Substitutions in a nanobody against the UPF0102 protein HMPREF3121_04605

The surface this nanobody covered was a helix and a neighbouring stretch of β-strand on the UPF0102 protein HMPREF3121_04605, from Actinomycetes. Nothing was measured at the bench, so all structures and outcomes here are computed predictions.

Target sequence, possibly one domain of the protein: MTRAGRKKQAERRRLGAAGETAAVGFLKGRGLTLIGTNVRVGRDELDAVFLDGDAVVVVEVKTRSTAMMGDGLAAVTGRKMRSLRRGVARWLRETGRDCDHVRFDVVDVRPAGGELTLEWFRGVA

Starting nanobody (VHH): QVQLVESGGGLVQPGGSLRLSCAASGFTFSNYEMTWVRQAPGKGPEWIATIKANGDTYYADSTKGRFTISRDNAKNTLYLQMTSLKPEDTALYYCARVAVSPNRDTATLYRGPGTQVTVSS

The predicted pose of the binder on its target:
């Protein structure tokens, strides 16, 4: 990996962390209760887990760090969705939490000039 | 043009208190949700507190009632009152304006340059 490649990778990690922090603050300001961030369950990782009333909400935070070739979709891939479903199922078992409803949300974070723009998509699956 | 300028940081001993200020200009301050974020050396940013335009407040668990966010709309100023400061509170603290679209669940954050808080003996 070149020196320029290492700088780009470090910048992406910093932007991703800033995006996750912004998403957590935003969602808590919308009344969701944070349970945890970067929750590891077996081989799966959940970016954030919240309560929204009686629902457990798994939030995937997607941050764009570089210009995209016209692909700005906030969609979650089928592989990632299977990982999230497996992860939350195991998490519920391990924590003993009874839950009538699990919801999957995405927060898309886009840098724009000197600002961050967040968009919250509820119930993507 | 939107401008946020933080002040009130400095060096303080453990157990001490500081009040941070964030002076806002270039927008109608009373209409916007405002937030405080900190970034410690070698760590990612950490959300601290949010105050909505209607005055409702939300806090991160990490500050456990030691920090209080408030606003004075007449002075276009946001505050963070910090008490019982610990060495792990050492960080760059910055405020941000949060513009939330009611019908689209979007937000745009504009942040200031920050003020340094150092908690050390």
């Amino acid at each position: 990996m070149t020196r320029a490649g290492r700088k780009k990778q470090a910048e992406r990690r910093r932007l991703g962390a800033a995006g996750e922090t912004a998403a957590v603050g935003f969602l808590k300001g919308r009344g969701l209760t944070l349970i945890g961030t970067n929750v590891r369950v077996g081989r799966d990782e959940l970016d954030a887990v919240f309560l929204d009333g009686d629902a457990v909400v798994v939030v995937e935070v997607k941050t764009r760090s570089t210009a995209m070739m016209g692909d700005g979709l906030a969609a979650v891939t089928g592989r990632k969705m299977r990982s999230l479903r497996r992860g939350v199922a195991r998490w519920l078992r391990e924590t003993g939490r009874d839950c009538d409803h699990v919801r999957f949300d995405v927060v898309d974070v886009r840098p724009a000039g000197g600002e961050l723009t967040l968009e919250w998509f509820r119930g993507v699956a | 043009q939107v401008q946020l300028v933080e002040s009130g940081g400095g060096l303080v001993q453990p157990g001490g208190s500081l009040r941070l200020s964030c002076a806002a200009s270039g927008f109608t301050f009373s209409n916007y949700e405002m937030t405080w974020v900190r970034q410690a050396p070698g760590k990612g940013p950490e959300w601290i507190a949010t105050i909505k335009a209607n005055g409702d407040t939300y806090y991160a668990d990490s500050t456990k009632g030691r920090f209080t966010i408030s606003r004075d709309n007449a002075k276009n100023t946001l505050y963070l009152q910090m008490t019982s400061l610990k060495p792990e509170d050492t960080a760059l603290y910055y405020c941000a304006r949060v513009a939330v679209s009611p019908n689209r669940d979007t937000a745009t954050l504009y942040r200031g340059p920050g003020t340094q808080v150092t908690v050390s003996s």

Residues are numbered sequentially along each chain, not by an antibody scheme. Each mutant was made from the current lead, meaning the best design up to that point, and compared with it. The first lead was the starting nanobody, which could not be placed reliably on the target.

1. The binder with Leu109Asn, in CDR3, was predicted to underperform the current lead. Neither version had a dependable binding mode, so contacts could not explain the result. Asparagine is about as large as leucine but polar, which hinted that this position preferred a hydrophobic side chain.

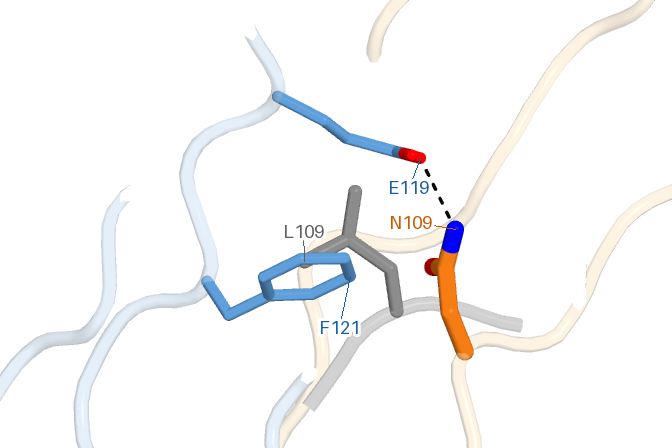
Leu109Asn near target Glu119 and Phe121, with the old binder laid onto the new pose, the old side chain in gray, the new one in orange and target residues in blue. Dashes in these pictures mark polar contacts in a single prediction; the discussion ignores those that don't recur across predictions.

2. Predicted binding to the target under Tyr58His, in CDR2, was roughly preserved. The histidine rested against target Gly29, but the lead offered no trustworthy pose for comparison. A smaller, more polar ring was apparently tolerated without adding much, and Tyr58 stayed.

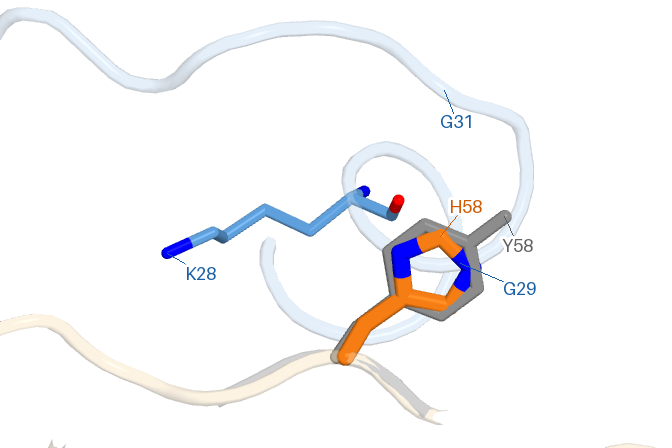
Tyr58His beside target Lys28, Gly29 and Gly31.

3. For this binder, Ala107Lys in CDR3 hindered modelled binding. Placement on the target was uncertain both before and after. A long, charged side chain may have been harder to accommodate than a methyl group, though there were no reliable contacts to confirm that.

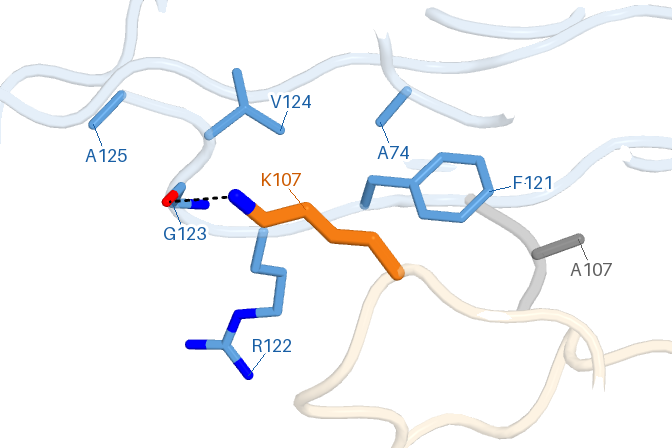
Ala107Lys near target Ala74, Phe121, Arg122 and Val124, with the old binder laid onto the new pose.

4. With Leu109Val, predicted binding improved, and this mutant became the current lead. The complex now had a credible pose, in which the backbone of binder Val109 hydrogen-bonded to the backbone of target Leu116, on the strand. Leucine has the same backbone groups, so any advantage was probably indirect. Valine branches at its β-carbon and favors the extended shape needed for strand pairing more than leucine or asparagine does.

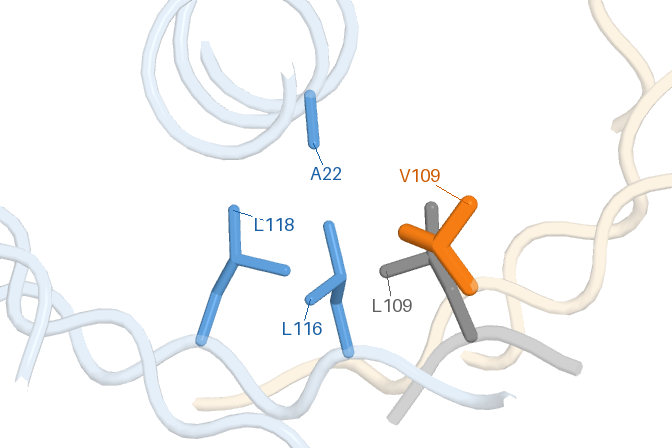
Leu109Val with target Ala22, Leu116 and Leu118.

5. Given Ala107Tyr, the binder was expected to bind the target far worse. In the lead, Ala107 sat against target Phe26 and made a main-chain hydrogen bond with target Leu118, tying it to both helix and strand. The mutant had no reliable pose. Paired backbones leave a side chain little freedom to move away, so the ring probably could not fit where the methyl group had been.

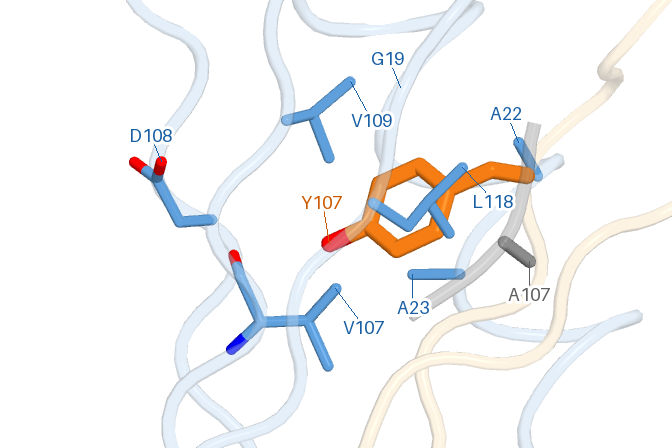
Ala107Tyr laid onto the earlier design's pose, among target Gly19, Ala22, Ala23, Val109 and Leu118.

6. Thr106His, in CDR3: computed binding deteriorated sharply versus the current lead. Binder Thr106 had leaned on target Glu119, whereas the histidine version could not be positioned with confidence. Threonine is also β-branched, and replacing it with a bulkier ring may have unsettled the extended stretch of the loop.

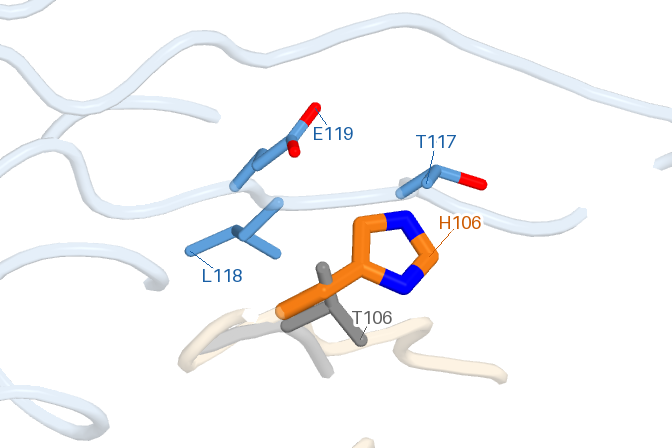
Thr106His alongside target Thr117, Leu118 and Glu119.

7. The binder with Tyr58Trp fell far behind the current lead in predicted binding. Tyr58 had only grazed target Lys28, yet with tryptophan the pose became uncertain. So slight a contact did not explain so large a loss. Since histidine had been tolerated in the starting design, the bulk of the fused rings was one possible cause.

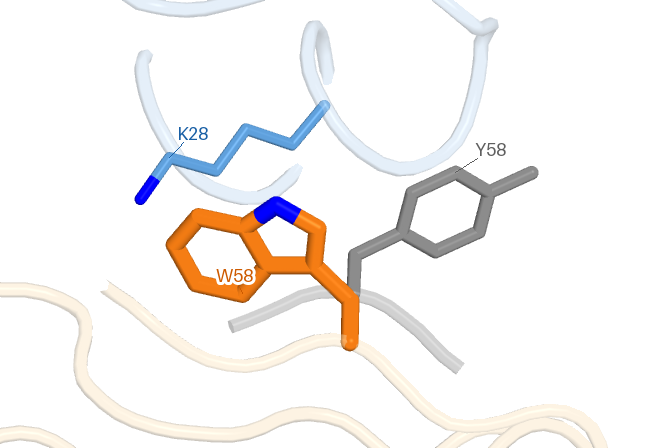
Tyr58Trp next to target Lys28.

8. Modelled binding under Thr108Asp, in CDR3, was severely impaired. The threonine had brushed target Glu115, Leu116 and Thr117, and the mutant gave no convincing complex. Aspartate is a poor strand former and would bring negative charge near target Glu115, either of which could have contributed.

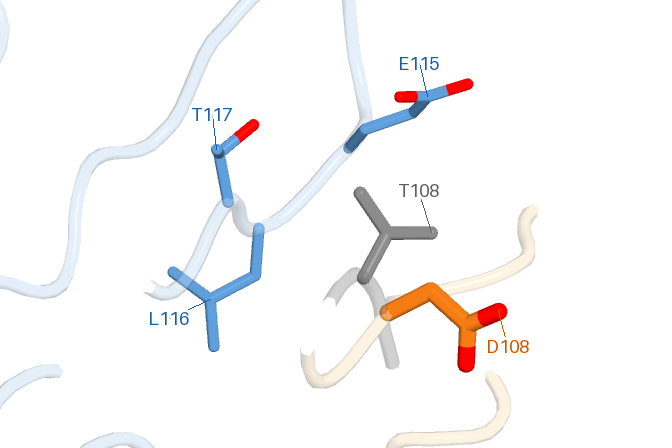
Thr108Asp with target Glu115, Leu116 and Thr117.

9. For this binder, Ala107Arg was predicted to hinder binding greatly. Alanine's contact with target Phe26 and its backbone bond to target Leu118 gave way to an unresolved pose. Lysine, tyrosine and arginine had now all done worse here, which pointed to size more than charge.

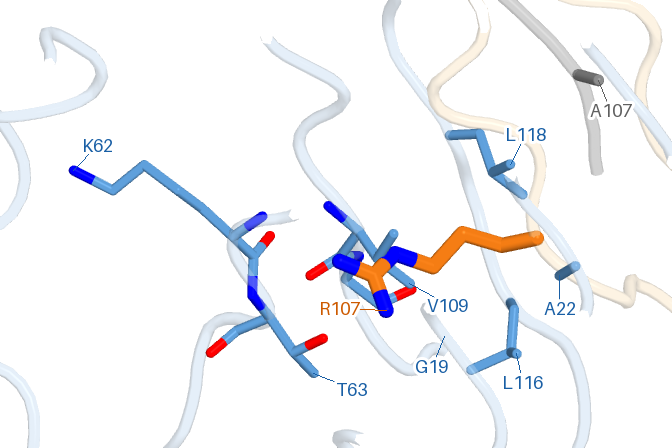
Ala107Arg laid onto the earlier design's pose, near target Gly19, Ala22, Lys62, Leu116 and Leu118.

10. With Asp105Tyr, in CDR3, computed binding improved, and the substitution joined Val109 in the current lead. Asp105 had formed a backbone hydrogen bond with target Trp120 and a salt bridge with target Arg122. Tyrosine kept the backbone bond and lay against both residues. The salt bridge was lost, as was the packing of binder Arg104 against target Arg30. The broad ring probably gained more by covering tryptophan and arginine than the charge pair had provided, since water competes strongly for exposed charges.

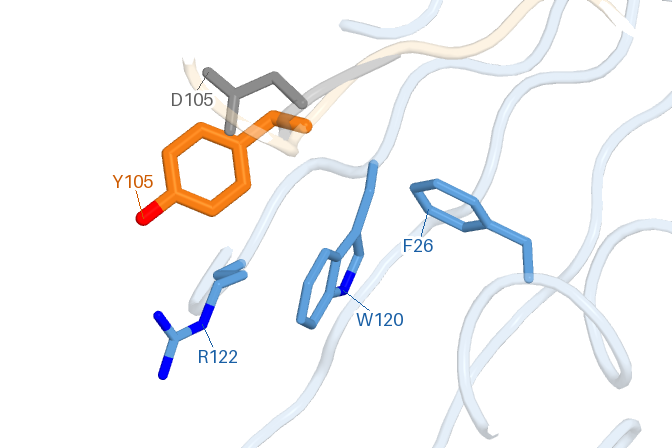
Asp105Tyr with target Phe26, Trp120 and Arg122.

11. Given Val109Ile, the binder was expected to bind the target better, and this became the current lead. The main-chain bond to target Leu116 remained, while isoleucine also reached target Ala22 on the helix and Leu118 on the strand. It seemed to combine valine's β-branching with enough length to fill the hydrophobic space between them. Leucine has the same atoms yet had ranked below valine, so shape appeared to matter.

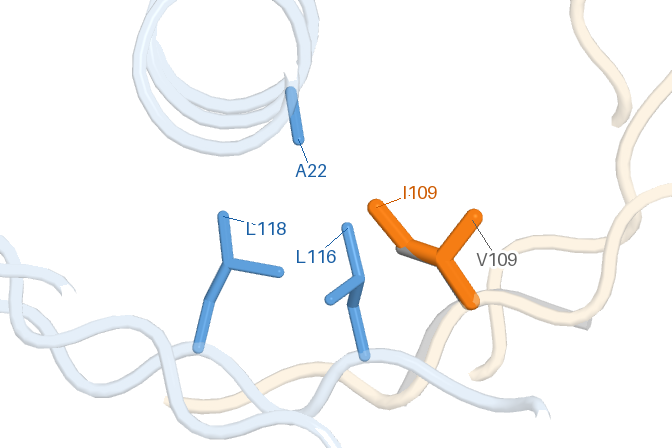
Val109Ile with target Ala22, Leu116 and Leu118.

12. Thr108Phe: predicted binding deteriorated steeply versus the current lead. In this lead, binder Thr108 rested against target Glu115, and with phenylalanine no dependable pose emerged. Because phenylalanine is uncharged, repulsion alone could not account for this position's sensitivity. The compact, branched shape of threonine looked more relevant.

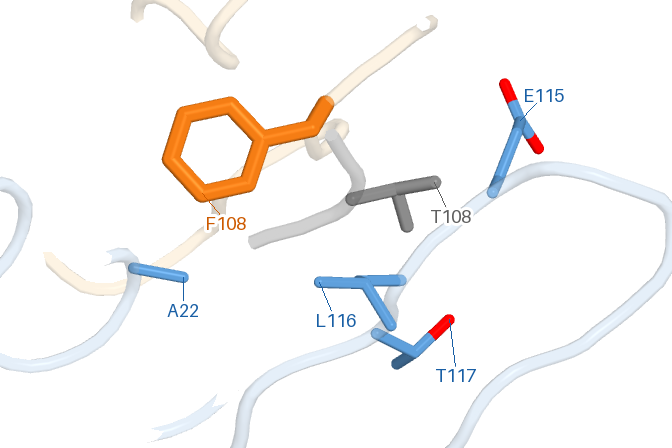
Thr108Phe laid onto the earlier design's pose, near target Ala22, Glu115, Leu116 and Thr117.

13. The binder with Ala107Phe was computed to underperform the current lead by a wide margin. Alanine had still touched target Phe26 and paired with the backbone of target Leu118, but the mutant could not be placed reliably. Two phenylalanines can pack well together when there is room, and here there apparently was too little.

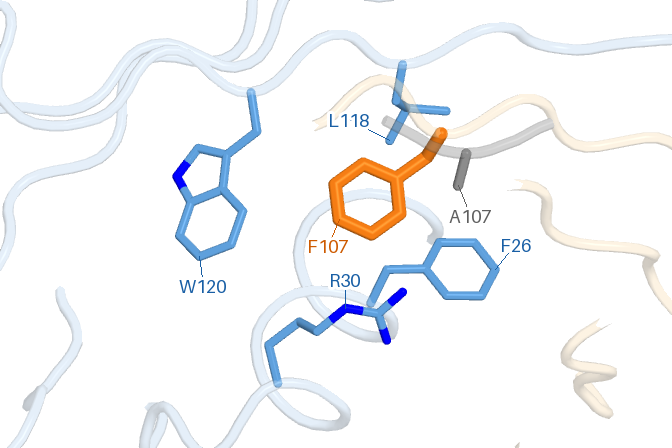
Ala107Phe among target Phe26, Arg30, Leu118 and Trp120.

14. Predicted binding to the target under Tyr105Asn was impaired. In the current lead, Tyr105 covered target Trp120 and Arg122 and also hydrogen-bonded to that arginine. Asparagine retained only the backbone bond to Trp120. Like the original aspartate, it was probably too short to supply the packing.

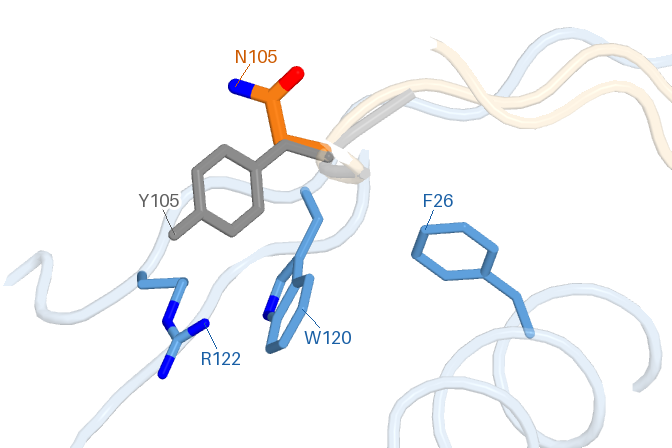
Tyr105Asn with target Phe26, Trp120 and Arg122.

15. For this binder, Thr108Leu strongly hindered modelled binding. Where threonine had contacted target Glu115, leucine left the whole pose in doubt. Acidic, aromatic and aliphatic replacements had all fared badly. Each lacked both the β-branch and the hydroxyl of threonine, so either feature might have been the important one.

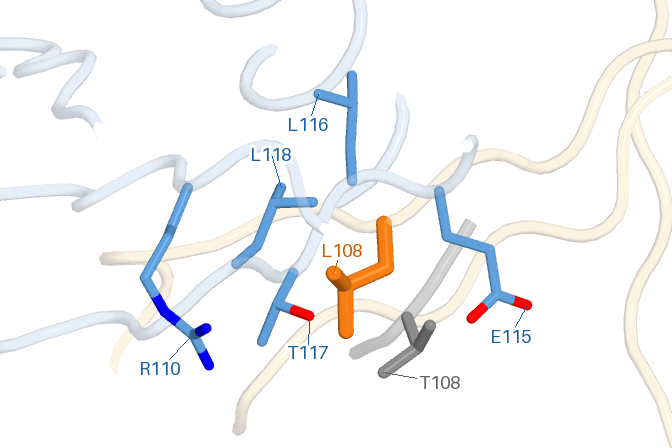
Thr108Leu laid onto the earlier design's pose, near target Arg110, Glu115, Leu116, Thr117 and Leu118.

16. With Tyr105Pro, predicted binding weakened greatly. Proline kept a backbone hydrogen bond and packing with target Trp120 but lost tyrosine's contacts with target Arg122. A potentially repulsive approach of binder Arg104 to target Arg30 also disappeared, without rescuing the mutant. The drop was larger than with asparagine, perhaps because proline's constrained ring and missing amide hydrogen suit a paired strand poorly.

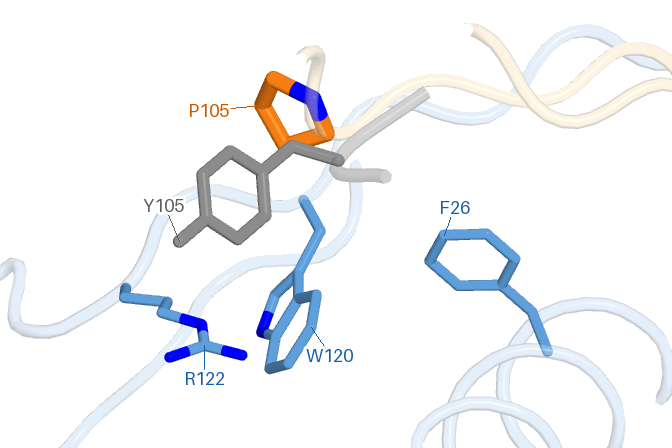
Tyr105Pro with target Phe26, Trp120 and Arg122.

17. Given Tyr105Arg, the binder was expected to bind about as well as the current lead, and tyrosine was retained. Arginine preserved the backbone bond to target Trp120 and the packing against Trp120 and Arg122. It gave up the hydrogen bond to Arg122 and put a positive charge beside it, at little apparent cost. This suggested that covering those residues mattered more than complementing the charge.

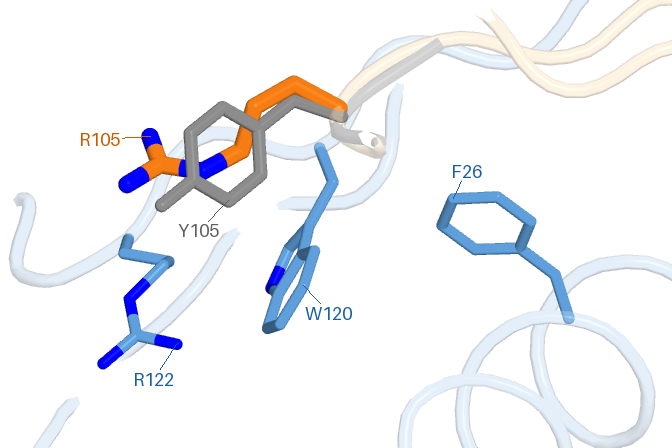
Tyr105Arg with target Phe26, Trp120 and Arg122.

18. Thr50Leu, in CDR2: computed binding improved over the current lead, and the substitution was kept. Threonine had made only glancing contact with target Gly25, whereas leucine settled against target Gly29, one helical turn along. Glycines leave a shallow patch on a helix, and the longer nonpolar side chain probably covered it better.

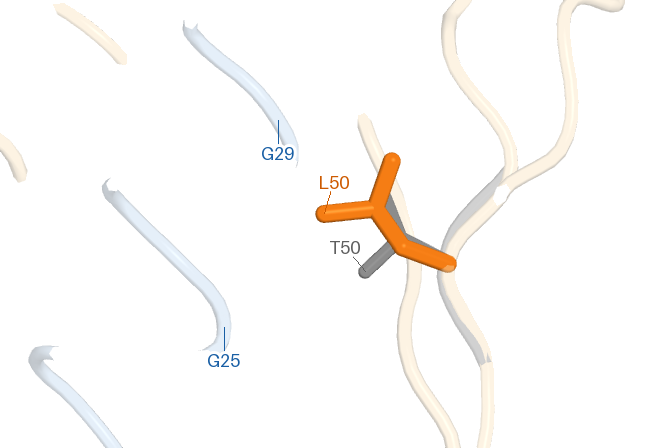
Thr50Leu facing target Gly25 and Gly29.

The best design overall was Thr50Leu/Asp105Tyr/Leu109Ile. Its predicted binding was far better than that of the starting nanobody, although confidence in the modelled interface was only moderate.

Final sequence: QVQLVESGGGLVQPGGSLRLSCAASGFTFSNYEMTWVRQAPGKGPEWIALIKANGDTYYADSTKGRFTISRDNAKNTLYLQMTSLKPEDTALYYCARVAVSPNRYTATIYRGPGTQVTVSS

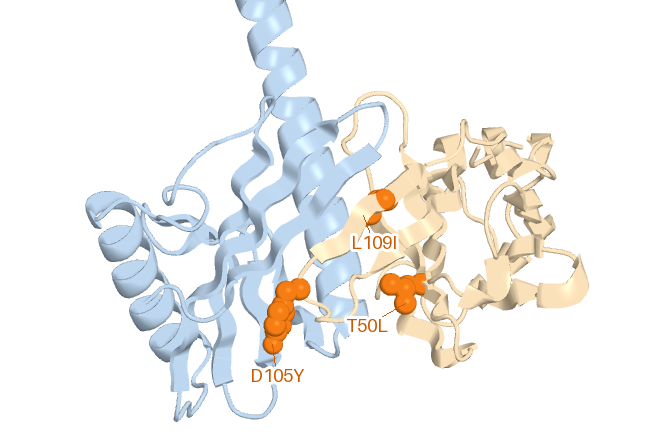
The whole final complex, with the target in pale blue, the binder in pale orange and the side chains that differ from the start as orange spheres.

Above all, the predictions favored a CDR3 that ran along the target's strand, with binder residues 105, 107 and 109 bonded backbone to backbone with target Trp120, Leu118 and Leu116, respectively. Position 105 did best with a side chain large enough to cover target Trp120 and Arg122, either tyrosine or arginine. Position 107 favored the small alanine against target Phe26, and position 109 favored the hydrophobic, β-branched isoleucine against target Ala22 and Leu118. Between them, threonine beat every replacement tried at 106 and 108.

Against the helix, the predictions favored leucine at binder position 50, over target Gly29. In the final model, framework Pro45 of the binder met target Ala17, Ala18 and Thr21, and binder Trp47 lay on target Gly25 and Lys28. Salt bridges joined binder Glu33 to target Arg30 and, on the strand, binder Arg97 to target Glu115. These framework and charged residues were never varied, so their importance remained untested.

On the binder side, the predictions argued against bulky residues at 107, short polar residues or proline at 105, asparagine at 109, tryptophan at 58, and giving up the threonines at 106 and 108. Added bulk was favored only where it appeared to reach open target surface while leaving the backbone pairing intact.